# Mutating a minibinder against a tail assembly chaperone

The surface this binder covers on its target, a tail assembly chaperone, is mostly helical. Leucine, methionine and aromatic side chains form a greasy patch, with acidic residues along its edges.

Target sequence: MAIAINLDDLRKKHPVAKTEFVLDGITFKVPAKLPMFVALKMGDEDALQDGLREWLGADQYELFSASDISTDEFQALFEALYGAGAGESVPSVS

Starting minibinder, 84 residues: SPERRRQKRRRSGEALAFLQANRGRLGDPAVIDELEARLDRALPYNSELIAFFARFLHGQLRANPDDPEARELFYLFAVKVLRQ

Here is the predicted structure of the unmutated complex.
């Protein structure tokens, strides 16, 4: 008999954290860590839009897609949210 | 254009062959460095956002070369990108 991992129990101990960004005066909320299947859709030319929609959810995606965000701005945003330095404390010098 | 499609097939195929041959070595810094060089030759033939995400995940692999999740996610992602 195999012991199954219960993700509902793990989620009670480690709730999915959210992070946010502001674009055009609107606060968007996204997961603090990039979901695996969202990331995999972002590698597929035919599924990229679906991946972004899942990342943001339908209502936020509509607002986001109406923005004039450039690809450079999006890339900078994505690095800020999920890059190697994301979530680190601001360096303090005293 | 037919020339662009031939270059894409060649450069993506070369990168894909290297990636698949080195699947068990994605934690090796030399492999990670060579993957960057191969991706840089292949990714200009992909859309700008796809190329960005591939380079982003390569960066995550470089920052966390001992993380099996980073290695597997990069592998699956890069195979999908390079086969397109």

The structures here are predictions, and every binding outcome is computed from them rather than measured. Each mutant is built on the incumbent, the best design so far. Residues belong to the binder unless marked as the target's.

## Leu73Arg + Leu76Tyr + Phe77Glu

Problem: If the incumbent acquires these mutations, which way does binding move?

Solution: Sharply downward, the prediction says. In helix 4, Phe77 covers target Ala39, Leu40, Met42 and Gly43, while Leu73 and, faintly, Leu76 meet target Leu40. The mutant has no reliable placement, plausibly because two charges now face a nonpolar surface.

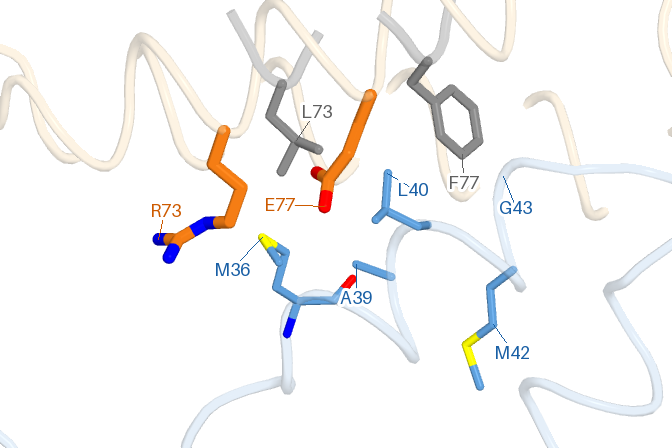
Phe77Glu and Leu73Arg, with old side chains gray, new ones orange, and target residues including Ala39 and Leu40 blue. Dashes in these pictures mark polar contacts in a single prediction; a bond that most other predictions lack is treated as absent in the text.

## Glu48Thr + Ile50Asn + Lys80His

Problem: Does this trio enhance binding?

Solution: No, predicted binding is greatly diminished. Originally, Glu48 hydrogen-bonds to target Thr71, Ile50 rests on target Gly43 and Glu45, and Lys80 lies against target Gly43 and Asp44. No convincing complex emerges, and the blame cannot be apportioned.

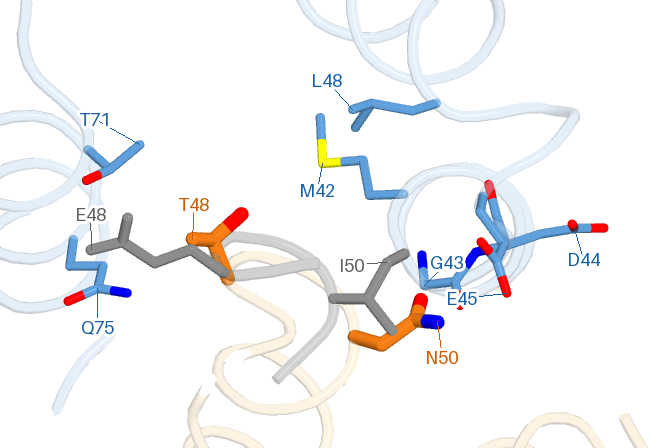
Ile50Asn and Glu48Thr with target Gly43, Glu45 and Thr71.

## Lys80Arg

Problem: My budget covers only mutants that improve binding. Does Lys80Arg qualify?

Solution: It doesn't; predicted binding plunges. Arginine keeps the positive charge in helix 4, near target Asp44, yet the binder's placement becomes uncertain. The contacts don't explain why.

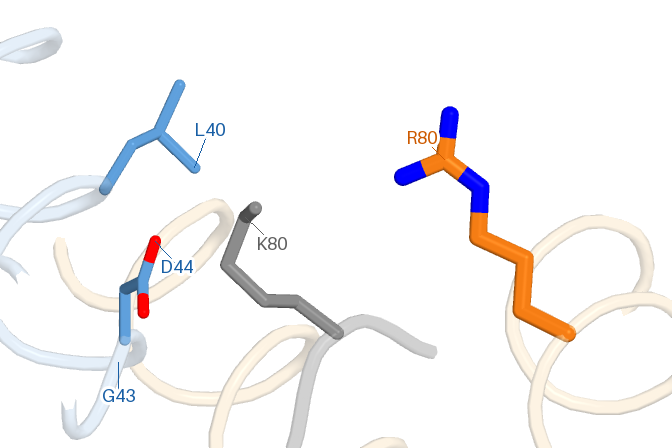
Lys80Arg overlaid on the incumbent's pose, with target Leu40, Gly43 and Asp44.

## Asn46Lys + Phe53Met + Phe56Arg

Problem: Would these changes make binding worse or better?

Solution: Far worse, as modelled, with no dependable pose. Loop residue Asn46 only brushes target Glu45, but in helix 3, Phe53 nestles among target Met42, Leu48, Phe74 and Phe78, and Phe56 meets target Phe78, Glu79, Tyr82 and Gly83. Losing both rings probably hollows out the interface.

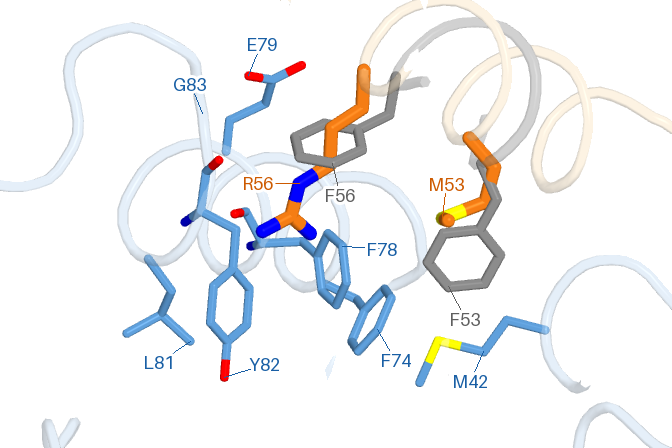
Phe56Arg and Phe53Met overlaid on the incumbent's pose, with target Met42, Phe78 and Tyr82.

## Asn46His + Phe52His + Phe53Tyr

Problem: Where would binding go with these substitutions?

Solution: Most likely a long way down. Phe52, in helix 3, normally lies along target Gln75, Phe78 and Glu79. More polar rings here and at position 53 may be costly to bury, though there is no trustworthy complex to inspect.

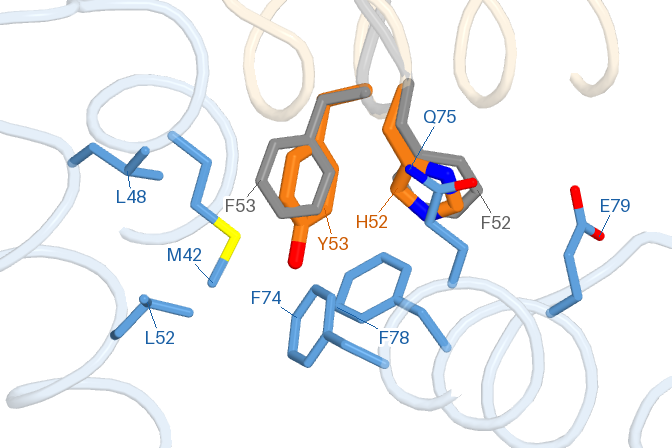
Phe53Tyr and Phe52His overlaid on the incumbent's pose, with target Leu48, Gln75 and Phe78.

## Ile50Val + Phe53Met + Phe77Tyr

Problem: Is binding enhanced in this mutant?

Solution: No, it is predicted to diminish, and the docking is uncertain. Valine trims position 50, methionine removes a central ring, and tyrosine adds a hydroxyl where Phe77 faces nonpolar target residues. Any could contribute.

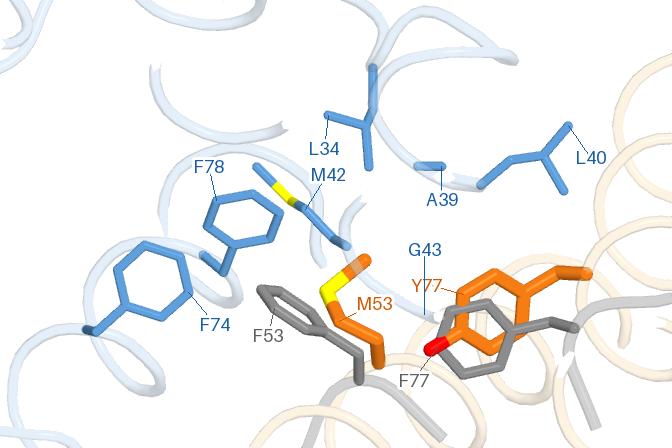
Phe77Tyr and Phe53Met with target Ala39, Met42 and Phe78.

## Leu49Phe + Ile50Val + Gln60Lys

Problem: Does this combination earn a place in the budget?

Solution: It doesn't; computed binding goes down. In helix 3, Leu49 fits against target Leu48 and Phe74, while Gln60 skims target Tyr82, Gly83 and Ala84. A ring at position 49 may be too bulky, but without a settled pose that remains a guess.

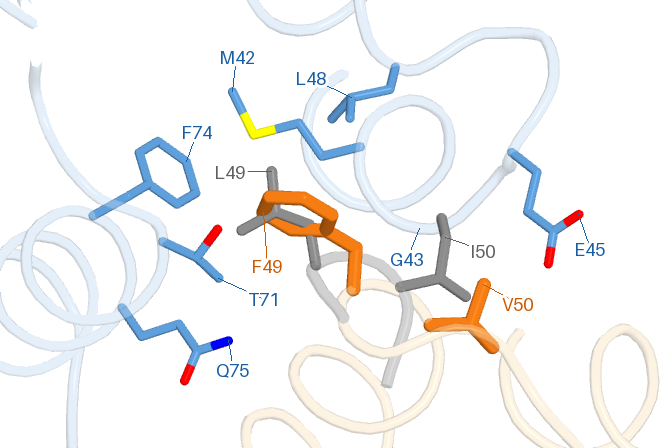
Leu49Phe and Ile50Val with target Gly43, Leu48 and Phe74.

## Ile50Val + Leu73Phe + Lys80Arg

Problem: Would this mutant bind worse or better?

Solution: Better, by prediction, and it becomes the incumbent. Val50 keeps its contacts with target Gly43 and Glu45. Phe73 extends beyond target Leu40 to Met36 and Ala39. Arg80 forms a salt bridge with target Asp44 and hydrogen-bonds to the backbone of target Leu40. Elsewhere, Asn46 gains a hydrogen bond to target Glu45, and Leu49 reaches target Thr71.

Lys80Arg fares badly alone, so its effect appears to depend on its companions, perhaps on the wider nonpolar coverage of Phe73.

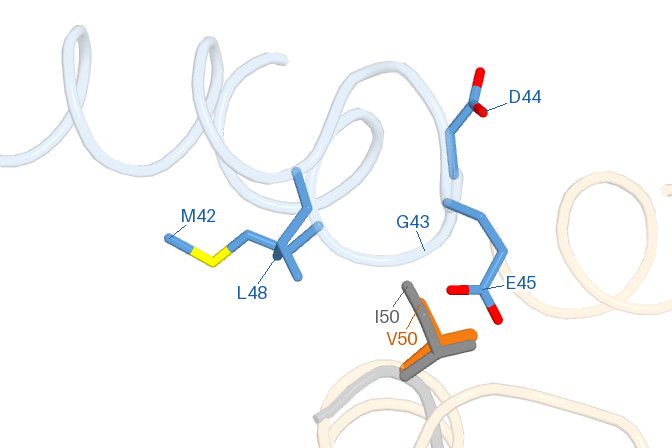
Ile50Val with target Gly43, Asp44 and Glu45.

## Phe56Met + Phe73Glu + Leu76Met

Problem: Which direction does binding take if the incumbent gains these mutations?

Solution: Steeply downward, most likely, and no clear pose survives. Glutamate puts a charge where Phe73 covers target Met36, Ala39 and Leu40, while position 56 loses its ring beside target Phe78 and Tyr82. Both plausibly weaken hydrophobic packing.

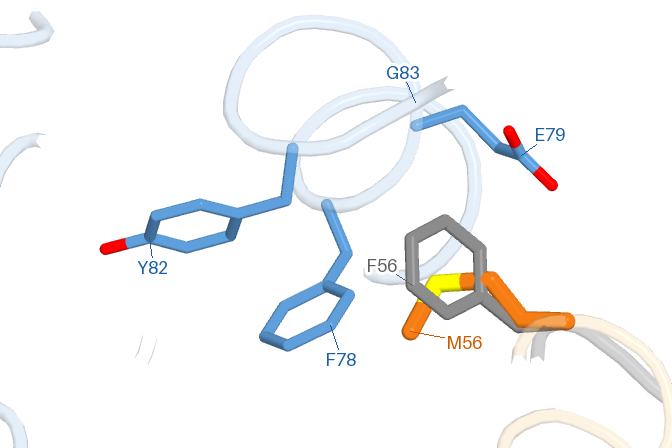
Phe56Met overlaid on the incumbent's pose, with target Phe78, Glu79 and Tyr82.

## Leu57Met

Problem: Does Leu57Met enhance binding?

Solution: Yes, predicted binding is greatly enhanced, and the mutation is carried forward. Leu57, in helix 3, has no consistent target contact, whereas the longer methionine just reaches target Leu34 and Ala39. Meanwhile, Gln84 loses touch with target Asp44. Methionine may fill a nonpolar gap, but such light contact hardly explains so large a gain.

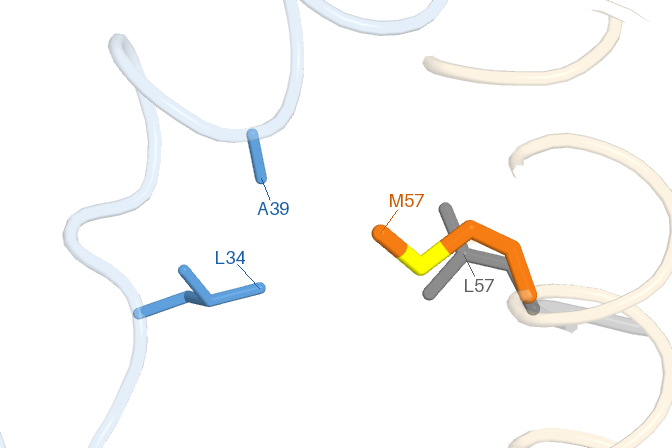
Leu57Met with target Leu34 and Ala39.

## Ser47His + Leu49Tyr + Phe73Met

Problem: If I pay only for improvements, does this mutant qualify?

Solution: It doesn't; modelled binding falls a long way. His47 touches target Glu45 but lacks serine's hydrogen bonds to it, and Asn46 loses its bond too. Met73 keeps only target Met36. Tyr49 adds contact with target Thr71, apparently too little to compensate.

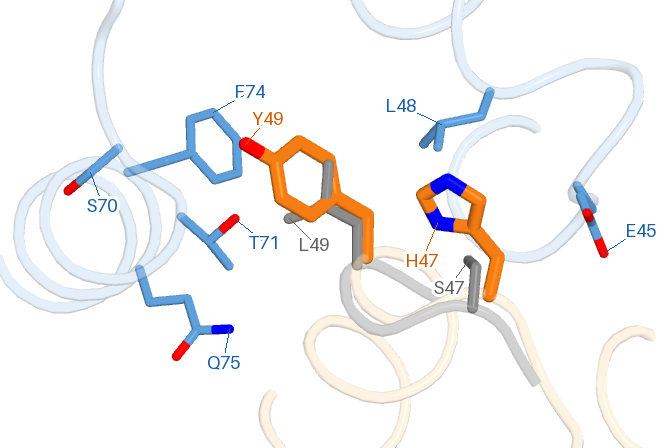
Leu49Tyr and Ser47His with target Glu45, Thr71 and Phe74.

## Leu49Pro + Phe53Met + Ala63Met

Problem: Hypothetically, is binding worse or better after these swaps?

Solution: Much worse, in the prediction. The binder shifts, positions 49 and 53 both lose target Phe74, and position 53 also loses target Leu48. Asn46 and Ser47 each give up a hydrogen bond to target Glu45. Proline may distort helix 3, and closer contact between Met63 and target Ala84 brings no rescue.

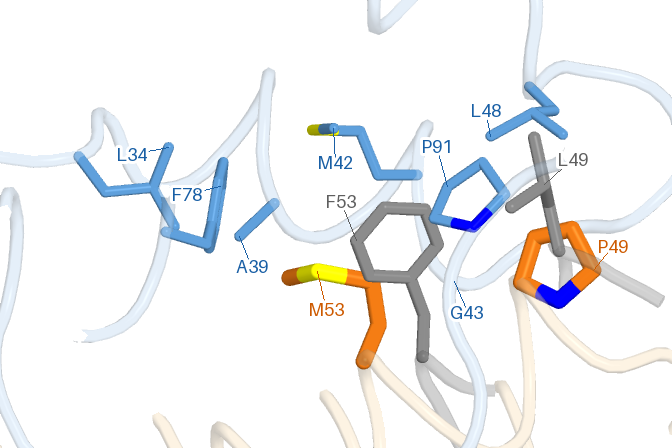
Phe53Met and Leu49Pro with target Met42, Leu48 and Phe78.

## Met57Phe + Leu76Val + Gln84Asn

Problem: Suppose the incumbent takes these three. Which way does binding move?

Solution: Upward, most likely, and all three are kept. Phe57 settles against target Leu34 and Ala39, and Val76 against target Leu40, where their predecessors make only glancing contact. Terminal Asn84 preserves the hydrogen bonds to the backbone of target Gly43 and Glu45. Snugger nonpolar packing is a reasonable explanation, though no mutation is tested separately.

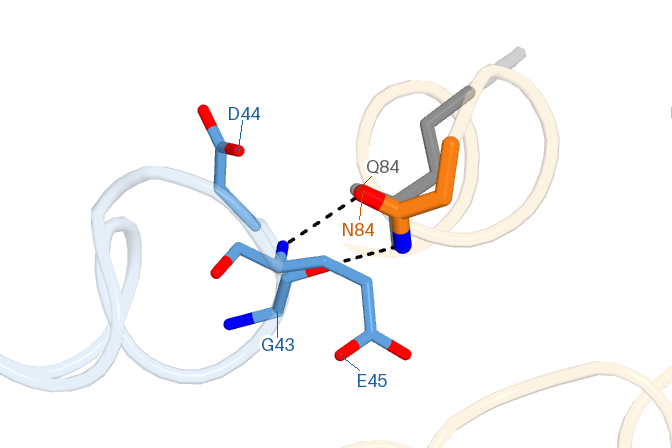
Gln84Asn with target Gly43, Asp44 and Glu45.

## Ser47Glu + Glu48Gln + Phe53Tyr

Problem: Is binding enhanced by this set?

Solution: No, it is expected to drop severely, with the pose left unresolved. Gln48 removes a negative charge near target Asp72, but Glu47 introduces one where serine bonds to target Glu45. That likely repulsion, or a buried hydroxyl on Tyr53, could outweigh any relief.

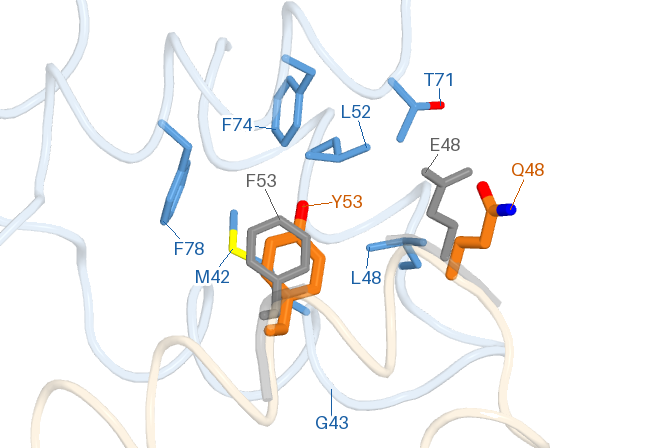
Phe53Tyr and Glu48Gln overlaid on the incumbent's pose, with target Met42, Thr71 and Phe74.

## Ser47Pro + Phe77Ile + Arg80His

Problem: Does this mutant merit money reserved for tighter binders?

Solution: It doesn't; predicted binding drops heavily, and no firm placement emerges. Proline has neither serine's hydroxyl nor its backbone NH to offer target Glu45. Isoleucine probably covers less surface than Phe77, and histidine is shorter than Arg80, which in this incumbent simply leans on target Leu40.

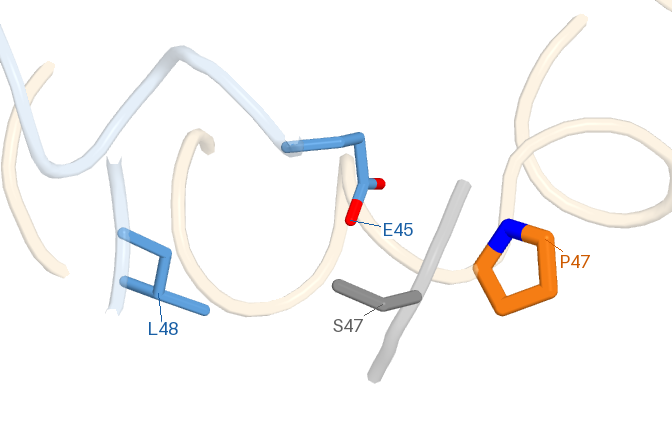
Ser47Pro overlaid on the incumbent's pose, with target Glu45 and Leu48.

## Asn46Tyr + Gln60Phe + Asn84Tyr

Problem: Would these aromatics make binding worse or better?

Solution: Far worse, as computed. Tyr46 loses the hydrogen bond to target Glu45, and Phe60 finds no lasting contact. Tyr84 trades bonds to the backbone of target Gly43 and Glu45 for one to target Asp46, while Phe77 slips off target Met42. Small polar residues seem to suit this target loop better.

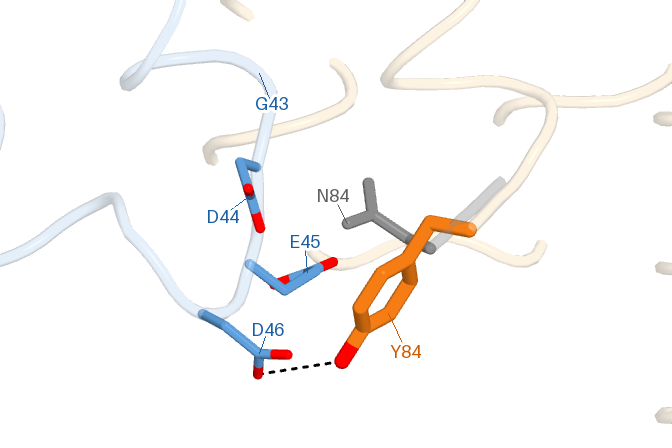
Asn84Tyr with target Gly43, Glu45 and Asp46.

## What this target wants

The best design carries Ile50Val + Leu57Phe + Leu73Phe + Leu76Val + Lys80Arg + Gln84Asn. It is predicted to bind far better than the start, through a confidently modelled interface.

Its sequence: SPERRRQKRRRSGEALAFLQANRGRLGDPAVIDELEARLDRALPYNSELVAFFARFFHGQLRANPDDPEAREFFYVFAVRVLRN

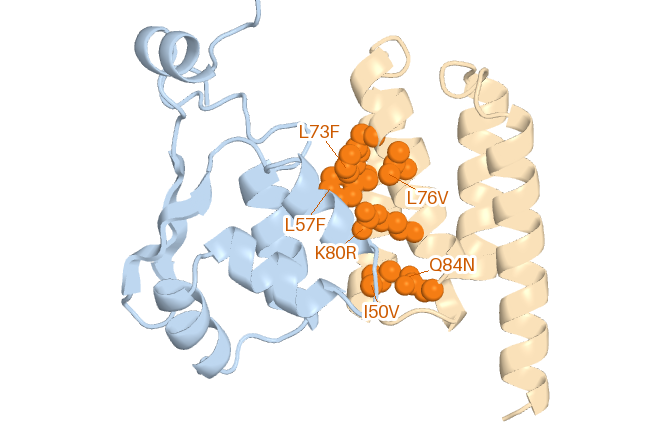
The final complex, with the target pale blue, the binder pale orange and side chains that differ from the start as orange spheres.

The predictions favor a hydrophobic core: Leu49, Phe52, Phe53 and Phe56 over the surface around target Leu48, Phe74 and Phe78, with Phe57, Phe73, Val76 and Phe77 covering the patch around target Ala39 and Leu40. Position 57 offers the cleanest evidence, preferring a nonpolar side chain with more reach than leucine. Compact Val50 and Val81 sit over target Gly43.

Around target Glu45, the models prefer small hydrogen-bonding residues: Asn46, Ser47 and Asn84. Arg80 depends on context, and its salt bridge is absent from the final model.

The predictions argue against charges on the greasy face, methionine or tyrosine at position 53, proline at 47 or 49, and bulky replacements in the polar loops. Those changes all come in combinations, so each is a caution rather than an isolated cause.